Engineer: The target is a LemA family protein from Planctomycetia, possibly just one domain of it: MFALPNFGHGDSMEYLCIFLALVGLWLLGTWYYRAQQLKELSLRSTAEFGELKRQLTNRHVIVTHLADSIPGSFDPNFERQKLREVSQTAEDSLSIIDPRRPSADQIREFACRERELLILTRELVNSIKTEDELSRAHLVTSCIEGLDRANAQIGNHTSIYNTSALAYQNTKRTSFLRQRKSKEEFTIFDIED
The starting binder is a 120-residue nanobody, numbered sequentially like the target: QVQLQESGGGLVQPGGSLRLSCAASGSDFSLFDLGWYRQDPGKGRELVALINSSGSTEYAGSVKGRFTISRDNAKNTVYLEMSSLKPEDTAVYYCNALLFDDDGDLLQFWGQGTQVTVSS

Structure prediction before any mutation:
């Protein structure tokens, strides 16, 4: 059996104290690292949700402007006033969401309103495409192209936000108890259209 | 900082004429689509006339042949010449400037509105 060399003969208490100090420093270092990770992810998720809100508001404005640009004699099956009301309801539900804590209840309420708006918007755009004169009008064409670009931007920023929000959730879940008790909440944004 | 100011509204008799003006400040509007919208009490806003940055015009069917939109980019101003006015043309008229930027964001500005009343 090979025995270790005896520096200082029986000074195992010094080695235990050094080990405990190193464990303490390691725990402090990992706690600090986790705190910085959560802070960075919180700031990024807040900024990305803020940009997502701006993009969604932009889509609401485009939809309302499209409704305003349609002649009053256009297809009687469409209700322009309903579209304006649903767009305003979706915007109201969005405007109350603090980007620092987008909660599940708030996102679920907004998603419900936004899905209703997107259904009505799709119906309007499809009806416009069946009318040759209207589908070629410059303002209508510009709005439809603007909607397509807005939808692409919302999709891109949703993906970026969800990646950051999921990273925050995972980091929080694997952190020390005090860090897990943070009231910050970054709910995954899911609008299925 | 962009601002739009309408002028030229008022009370006219049926068959009369008015000229609305909308002066823009704070930016060059030569690339913007400029338009006039109107809003009846209890109804939503609707397009009356549009003039795009290249000078092409579009009109609502109810005003075609009676109204003429024009723009003067040197004065940063859009005009609506209204003739053969009918009681149905009574509304608040709004000036609008609109541009979609490279990111697809809608950049638009509205004036405060000017009242046009057509009654005998």
């Amino acid at each position: 059996m090979f025995a270790l060399p005896n520096f200082g003969h029986g000074d195992s208490m010094e080695y235990l104290c050094i080990f405990l100090a190193l464990v303490g420093l390691w725990l402090l270092g990992t706690w600090y690292y986790r705190a910085q990770q959560l802070k960075e992810l919180s700031l990024r998720s807040t900024a990305e949700f803020g940009e997502l809100k701006r993009q969604l508001t932009n889509r609401h404005v485009i939809v309302t402007h499209l409704a305003d640009s349609i002649p009053g004699s256009f297809d009687p099956n469409f209700e322009r006033q309903k579209l304006r009301e649903v767009s305003q309801t979706a915007e109201d539900s969005l405007s109350i969401i603090d980007p620092r804590r987008p909660s599940a209840d708030q996102i679920r309420e907004f998603a419900c309103r936004e899905r209703e708006l997107l259904i009505l918007t799709r119906e309007l755009v499809n009806s416009i495409k069946t009318e040759d004169e209207l589908s070629r009008a410059h303002l209508v064409t510009s709005c439809i192209e603007g909607l397509d670009r807005a939808n692409a931007q919302i999709g891109n920023h949703t993906s970026i936000y969800n990646t950051s929000a999921l990273a925050y959730q995972n980091t929080k879940r694997t952190s020390f108890l005090r860090q897990r008790k943070s009231k910050e909440e970054f709910t995954i944004f899911d609008i299925e259209d | 900082q962009v601002q739009l100011q309408e002028s030229g509204g008022g009370l006219v008799q049926p068959g009369g004429s008015l000229r609305l003006s909308c002066a823009a400040s704070g930016s060059d509007f030569s690339l913007f689509d400029l338009g006039w919208y109107r809003q009846d009490p209890g109804k939503g806003r609707e397009l009356v006339a549009l003039i795009n940055s290249s000078g092409s015009t579009e009109y609502a069917g109810s005003v075609k042949g009676r109204f003429t939109i024009s723009r003067d980019n040197a004065k940063n101003t859009v005009y609506l010449e209204m003739s053969s006015l009918k009681p149905e043309d009574t509304a608040v008229y709004y000036c609008n400037a609109l541009l979609f930027d490279d990111d697809g964001d809608l950049l638009q500005f509205w004036g405060q509105g000017t009242q046009v009343t057509v009654s005998s």
How does this first incumbent sit on the target?

Analyst: Mostly on target helices, through its CDR3. Binder Phe100 packs on target Ile62, Ser142, Cys143 and Gly146, while Leu106 packs on Val61 and Ile62. Nearby, Asp105 forms a salt bridge with target Arg54. From CDR2, Leu50 and Glu58 cover target Ala137, His138 and Leu139, and CDR1 Asp33 hydrogen-bonds to His138. The framework helps too: Arg45 and Leu47 make backbone hydrogen bonds to target Arg84 and Asp68. Both the structures and the binding outcomes here are computed, not measured.

Engineer: Trial 1 is F100L, in the middle of that CDR3 contact with Ile62, Ser142, Cys143 and Gly146. Does F100L help or hurt predicted binding?

Analyst: Hurts, by a large predicted margin, so the incumbent stays. The leucine has no reliable modelled placement, so its contacts can't be read. Leucine is smaller than phenylalanine and not aromatic, so it probably fills this patch less well.

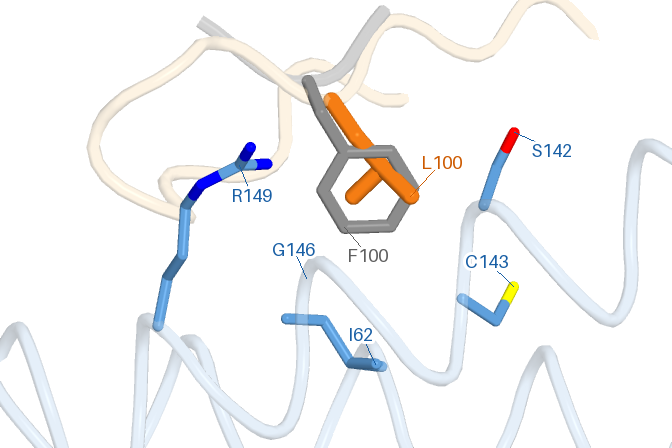
F100L in close-up, with the old side chain gray, the new one orange and target residues Ile62, Ser142, Cys143, Gly146 and Arg149 blue. These views use one predicted model apiece and draw its polar contacts as dashes; the discussion ignores those that don't recur across predictions.

Engineer: Trial 2 pairs two neighbouring CDR3 mutations, G104A + D105G. Gly104 gives a backbone hydrogen bond to target Asn58; Asp105 holds Arg54 by a salt bridge and packs on Asn58. Is the pair a favourable change for predicted binding?

Analyst: No, unfavourable, and the predicted loss is large. The incumbent is kept. Neither new residue is placed with confidence. Glycine has no side chain to replace aspartate's charge, which may contribute, but the pair can't show which mutation matters more.

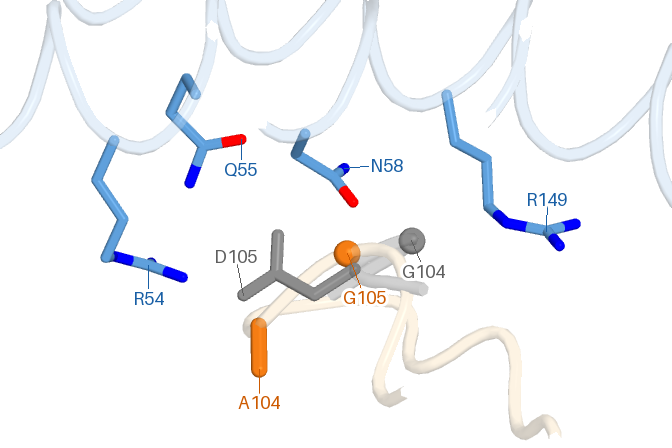
G104A and D105G in close-up, with target residues Arg54, Gln55, Asn58 and Arg149.

Engineer: Trial 3 changes Gly104 alone, the residue with the backbone hydrogen bond to target Asn58. Classify G104S as affinity-enhancing, affinity-reducing or neutral, as predicted.

Analyst: Affinity-reducing, plainly though not drastically, in the prediction. The incumbent doesn't change. Ser104 keeps the backbone hydrogen bond and adds packing on target Arg149, so the contacts don't explain the loss. Perhaps even a small side chain is unwelcome here.

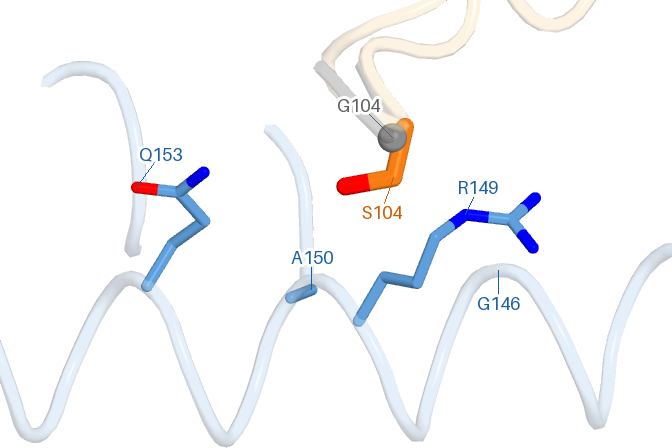
G104S in close-up, with target residues Gly146, Arg149, Ala150 and Gln153.

Engineer: Trial 4 is D103Y, also in CDR3. Asp103 only grazes target Gln153. Would D103Y leave the binder binding the target any differently from the incumbent, by prediction?

Analyst: No, essentially no differently, so the mutation isn't carried forward. Tyr103 finds no lasting contact with the target in the model. The old residue contributed little contact, so there was probably little to lose.

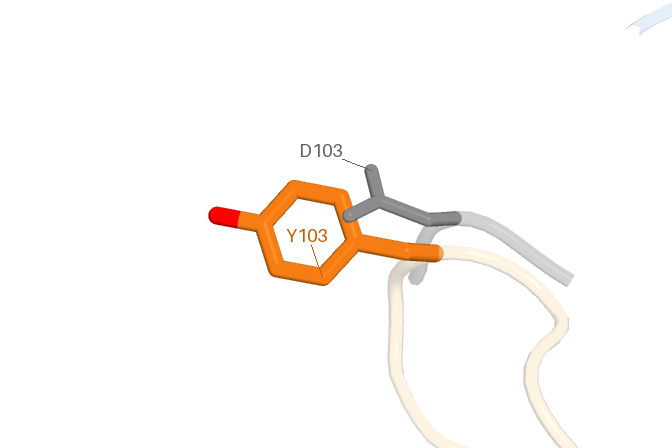
D103Y in close-up, with no target residue near enough to be drawn.

Engineer: Trial 5 is E58W + L106V. In CDR2, Glu58 packs on target Ala137 and His138 and its side chain hydrogen-bonds to the His138 backbone. In CDR3, Leu106 packs on Val61 and Ile62 and gives a backbone hydrogen bond to Asn58. Does predicted binding go down?

Analyst: Yes, it goes down a long way, and the incumbent stays. The model places neither new side chain dependably. Tryptophan lacks glutamate's negative charge and valine is smaller than leucine; either change could cost something, and the pair doesn't separate them.

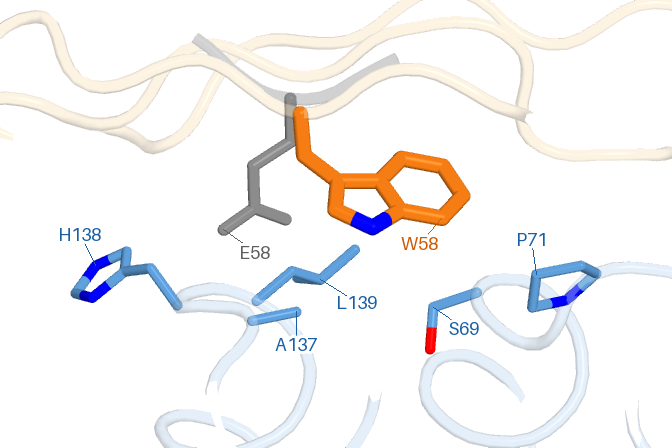
E58W in close-up, with target residues Ser69, Pro71, Ala137, His138 and Leu139.

Engineer: Trial 6 is E58I alone, at the same glutamate touching target Ala137 and His138. What verdict would you give E58I for predicted binding?

Analyst: Unfavourable; predicted binding goes down clearly, and the incumbent remains. The isoleucine's pose is too uncertain to read contacts from. Its side chain is purely hydrophobic, so it can't replace glutamate's hydrogen bond to the His138 backbone, a likely part of the cost.

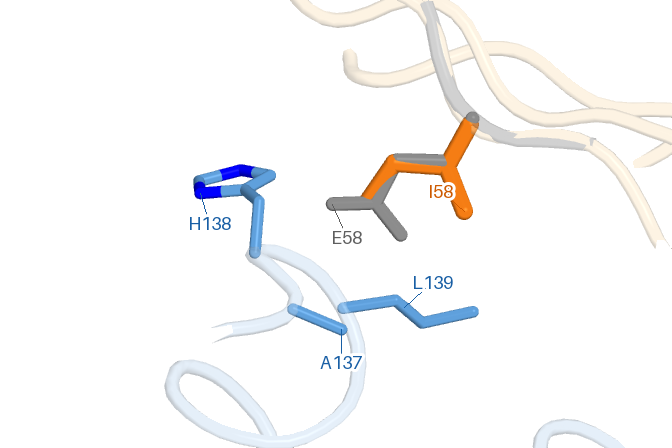
E58I in close-up, laid onto the earlier design's pose, with target residues Ala137, His138 and Leu139.

Engineer: Trial 7 moves to the start of CDR3, where Leu98 packs on target His65. Does L98Y help or hurt, as predicted?

Analyst: Helps, clearly, in the prediction, and the L98Y design becomes the incumbent. Tyr98 still packs on His65 and now also on target Leu139. Framework Tyr37 loses its hydrogen bond to His65, but the larger aromatic side chain probably more than makes up for that.

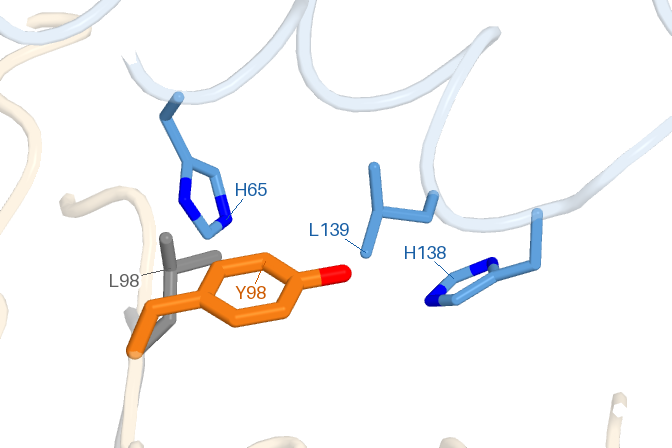
L98Y in close-up, with target residues His65, His138 and Leu139.

Engineer: Trial 8 is D105E + L106Y on that new incumbent. Asp105 has its salt bridge with target Arg54 and packs on Asn58. Leu106 packs on Val61, Ile62 and now His65, with its backbone bonded to Asn58. Is this pair favourable for predicted binding?

Analyst: No, unfavourable, by a clear predicted step, so the L98Y design stays. Glu105 keeps the salt bridge but not the packing on Asn58. Tyr106 keeps its packing and gains a hydrogen bond to His65, but loses the backbone bond to Asn58. Those losses around Asn58 may outweigh the gain, though neither mutation can be blamed alone.

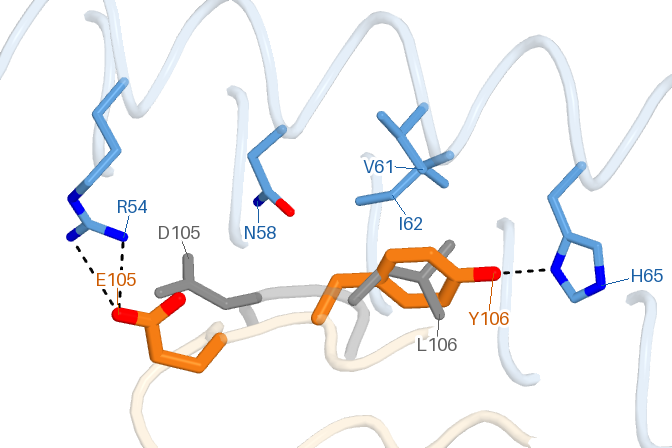
D105E and L106Y in close-up, with target residues Arg54, Asn58, Val61, Ile62 and His65.

Engineer: Trial 9 is N52F + L106Y. Asn52, in CDR2, packs on target His138, and Leu106 has the contacts just described. Classify the pair as affinity-enhancing, affinity-reducing or neutral, as predicted.

Analyst: Affinity-reducing, with a large predicted drop. The incumbent is unchanged. Neither aromatic residue settles into a pose worth interpreting. Both are bulkier than what they replace, so crowding is possible, but the pair leaves their shares unknown.

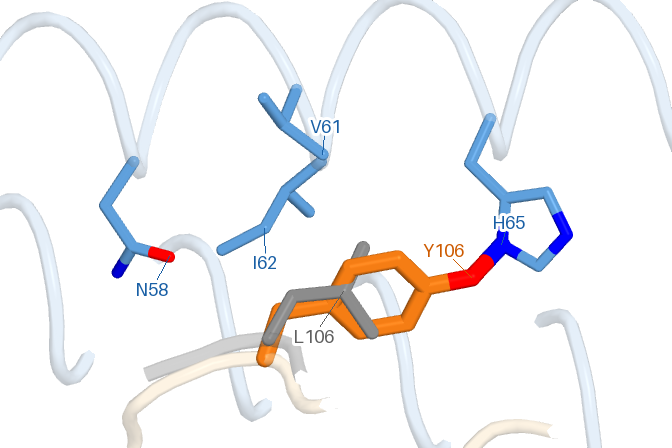
L106Y in close-up, with target residues Asn58, Val61, Ile62 and His65.

Engineer: Trial 10 is N96S + G104I, both in CDR3. Asn96 has only a marginal touch on target His65, and Gly104 lies lightly against Asn58, Ile62, Gly146 and Arg149. Would the pair leave predicted binding any different from the incumbent's?

Analyst: Yes, much weaker, so the incumbent holds. No contacts can be trusted for either new residue. Isoleucine puts a bulky side chain where glycine had none, a plausible problem, but N96S came with it and its effect is unknown.

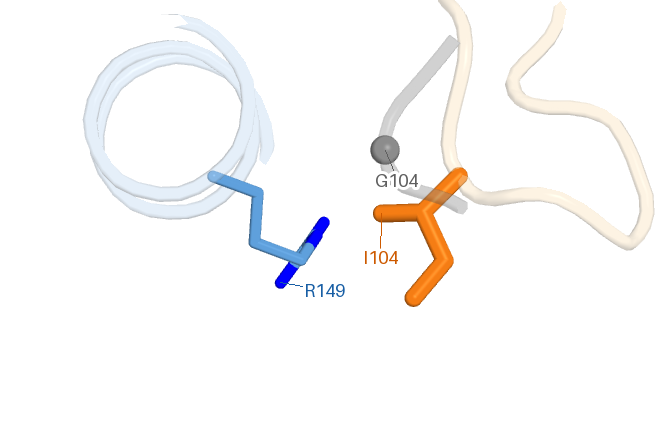
G104I in close-up, with target residue Arg149.

Engineer: Trial 11 is N52T + D105N. Asn52 packs on target His138; Asp105 has the salt bridge with Arg54 and packs on Asn58. Is predicted binding going down?

Analyst: No, it goes up instead, clearly, and this design becomes the incumbent. Thr52 still packs on His138, and Asn105 exchanges the salt bridge for a hydrogen bond to Arg54. Elsewhere, binder Leu50 now also packs on His138, and Asp103 on Gln153. That added packing may account for the gain, but the credit can't be divided between the two mutations.

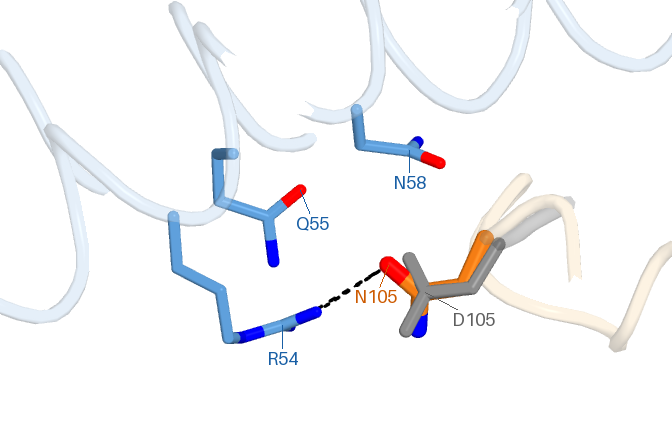
D105N in close-up, with target residues Arg54, Gln55 and Asn58.

Engineer: Trial 12 is Y98F + D101T in CDR3. Tyr98 packs on target His65 and Leu139, and Asp101 makes a backbone hydrogen bond to Arg149. What verdict would you give the pair for predicted binding?

Analyst: Unfavourable; predicted binding goes down clearly, and the incumbent stays. Phe98 keeps both packing contacts. Thr101 hardly meets Arg149, and Asn105 loses its hydrogen bond to Arg54. Fewer polar contacts may explain the drop, but the two mutations aren't separated.

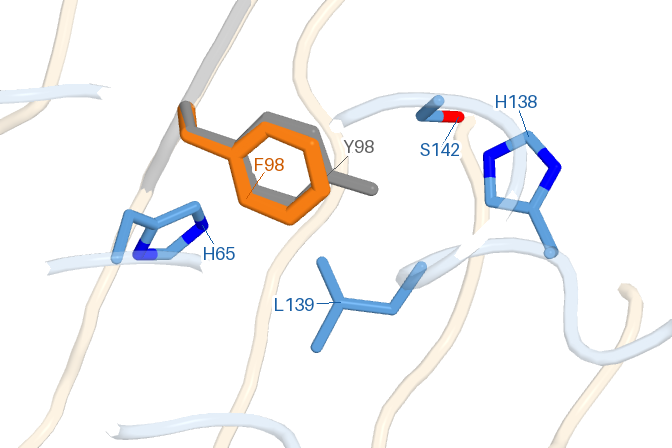
Y98F in close-up, with target residues His65, His138, Leu139 and Ser142.

Engineer: Trial 13 is N105L, which removes the side chain that hydrogen-bonds to target Arg54. Does it help or hurt predicted binding?

Analyst: Neither; the predictions put it level, and the incumbent is retained. Leu105 packs on target Asn58 instead. That hydrophobic contact probably offsets the lost hydrogen bond, which suggests the link to Arg54 isn't essential in this design.

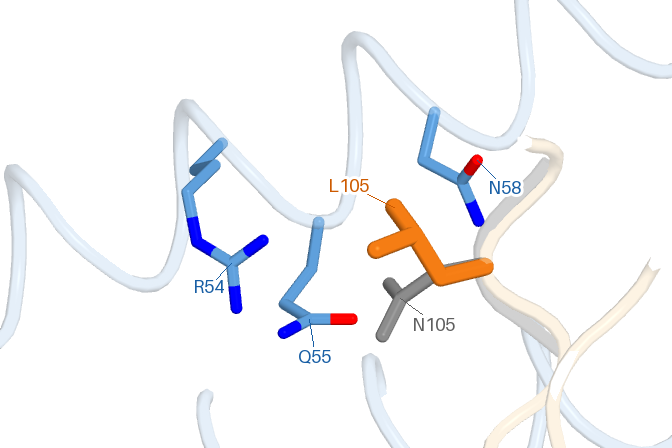
N105L in close-up, with target residues Arg54, Gln55 and Asn58.

Engineer: Trial 14 is F100Y + G104K. Phe100 packs on target Ile62, Ser142, Cys143 and Gly146, and Gly104 has its backbone hydrogen bond to Asn58. Is this favourable for predicted binding?

Analyst: No, unfavourable, with a large predicted loss. The incumbent stays. Tyr100 keeps all of Phe100's packing. Lys104 gains a salt bridge with target Glu145, but its positive charge also lies against Arg149, a possible penalty. Asn105 now touches Asn58, and Arg45 gains a backbone bond to Arg80. In exchange, Asp101 and Asp102 lose backbone bonds to Arg149, and Asp103 its packing on Gln153. The contacts don't settle which mutation does the harm.

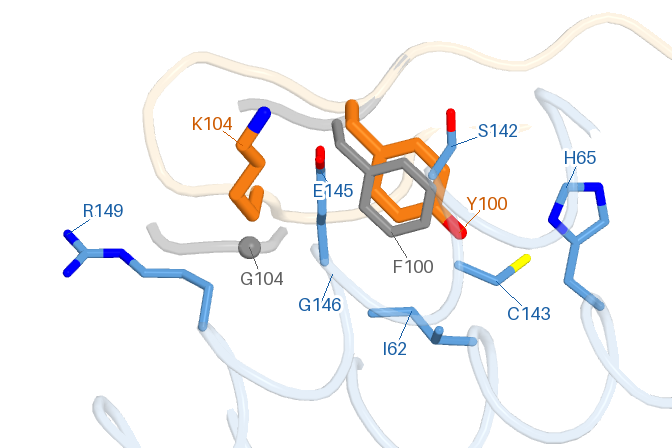
F100Y and G104K in close-up, with target residues Ile62, His65, Ser142, Cys143, Glu145, Gly146 and Arg149.

Engineer: Trial 15 is Y98T + G104N. Tyr98 packs on target His65 and Leu139; Gly104 again offers its backbone to Asn58. Classify the pair as affinity-enhancing, affinity-reducing or neutral, as predicted.

Analyst: Neutral in the prediction, so the incumbent stays. Thr98 keeps His65 but loses Leu139. Asn104 keeps the backbone bond and adds hydrogen bonds to Arg149 and the Gly146 backbone. Asp101, Asp102 and Asp103 lose the same contacts as in trial 14, though Asp103 gains a backbone bond to Gln153. The new polar contacts may balance the losses.

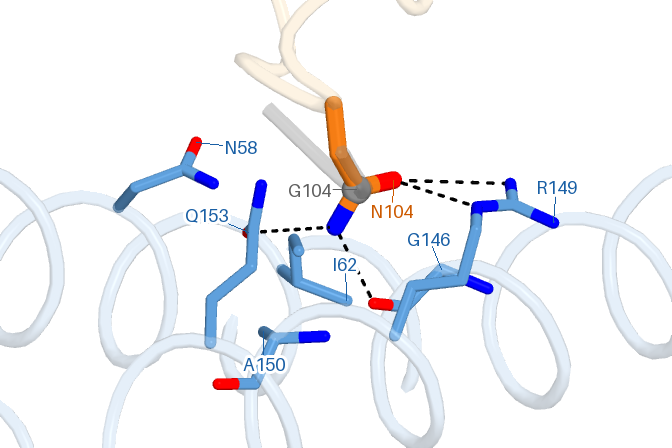
G104N in close-up, with target residues Asn58, Ile62, Gly146, Arg149, Ala150 and Gln153.

Engineer: Trial 16 is D102E + D103Q. Asp102 makes a backbone hydrogen bond to target Arg149, and Asp103 packs on Gln153. Would the pair leave predicted binding any different from the incumbent's?

Analyst: No, essentially no different, and the incumbent is kept. Glu102 only brushes Arg149, while Gln103 still packs on Gln153. Both replacements are polar and similar in character to the originals, which may be why little changes.

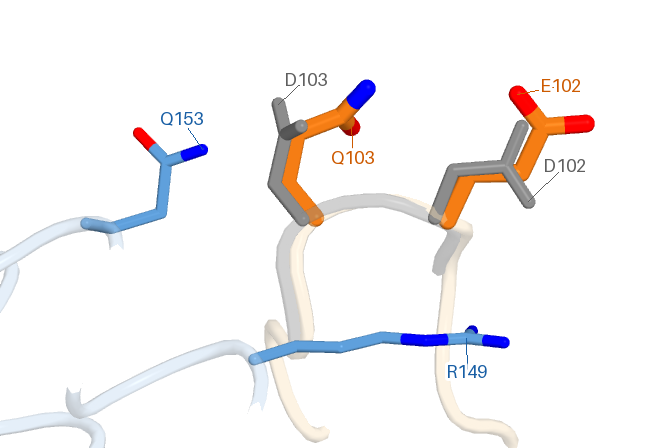
D102E and D103Q in close-up, with target residues Arg149 and Gln153.

Engineer: Which design is best overall?

Analyst: The trial 11 design, which carries L98Y, N52T and D105N. Its predicted binding is far better than the starting design's, and its modelled interface is confident: QVQLQESGGGLVQPGGSLRLSCAASGSDFSLFDLGWYRQDPGKGRELVALITSSGSTEYAGSVKGRFTISRDNAKNTVYLEMSSLKPEDTAVYYCNAYLFDDDGNLLQFWGQGTQVTVSS

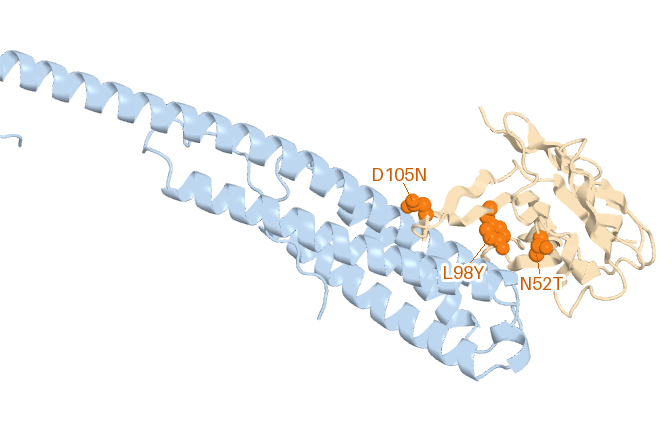
The whole final complex, with the target pale blue, the binder pale orange and the side chains that differ from the start as orange spheres.

Engineer: What does this target want from a binder?

Analyst: The predictions favor an aromatic, hydrophobic CDR3 core with polar contacts around it. Phe100 belongs against Ile62, Ser142, Cys143 and Gly146: leucine alone is much worse, and tyrosine fell only alongside G104K. Leu106 looks best kept against Val61 and Ile62, though its replacements were always tested in pairs.

At 98, tyrosine beats leucine against His65 and Leu139, yet threonine held level when paired with G104N. At 58, keep glutamate for His138; isoleucine alone is worse.

Position 104 favors glycine. Serine alone is worse, and alanine, isoleucine and lysine fell in pairs, but asparagine stayed level beside Y98T. Position 105, facing Arg54 and Asn58, is more forgiving: asparagine and leucine score alike in the final design. Threonine at 52 suits His138, though it was tested only with D105N. Position 103 tolerates change, so it offers little to gain from the swaps tried.

Avoid, then, shrinking Phe100, removing Glu58's polar group, or adding bulk at 104 without new polar contacts to pay for it.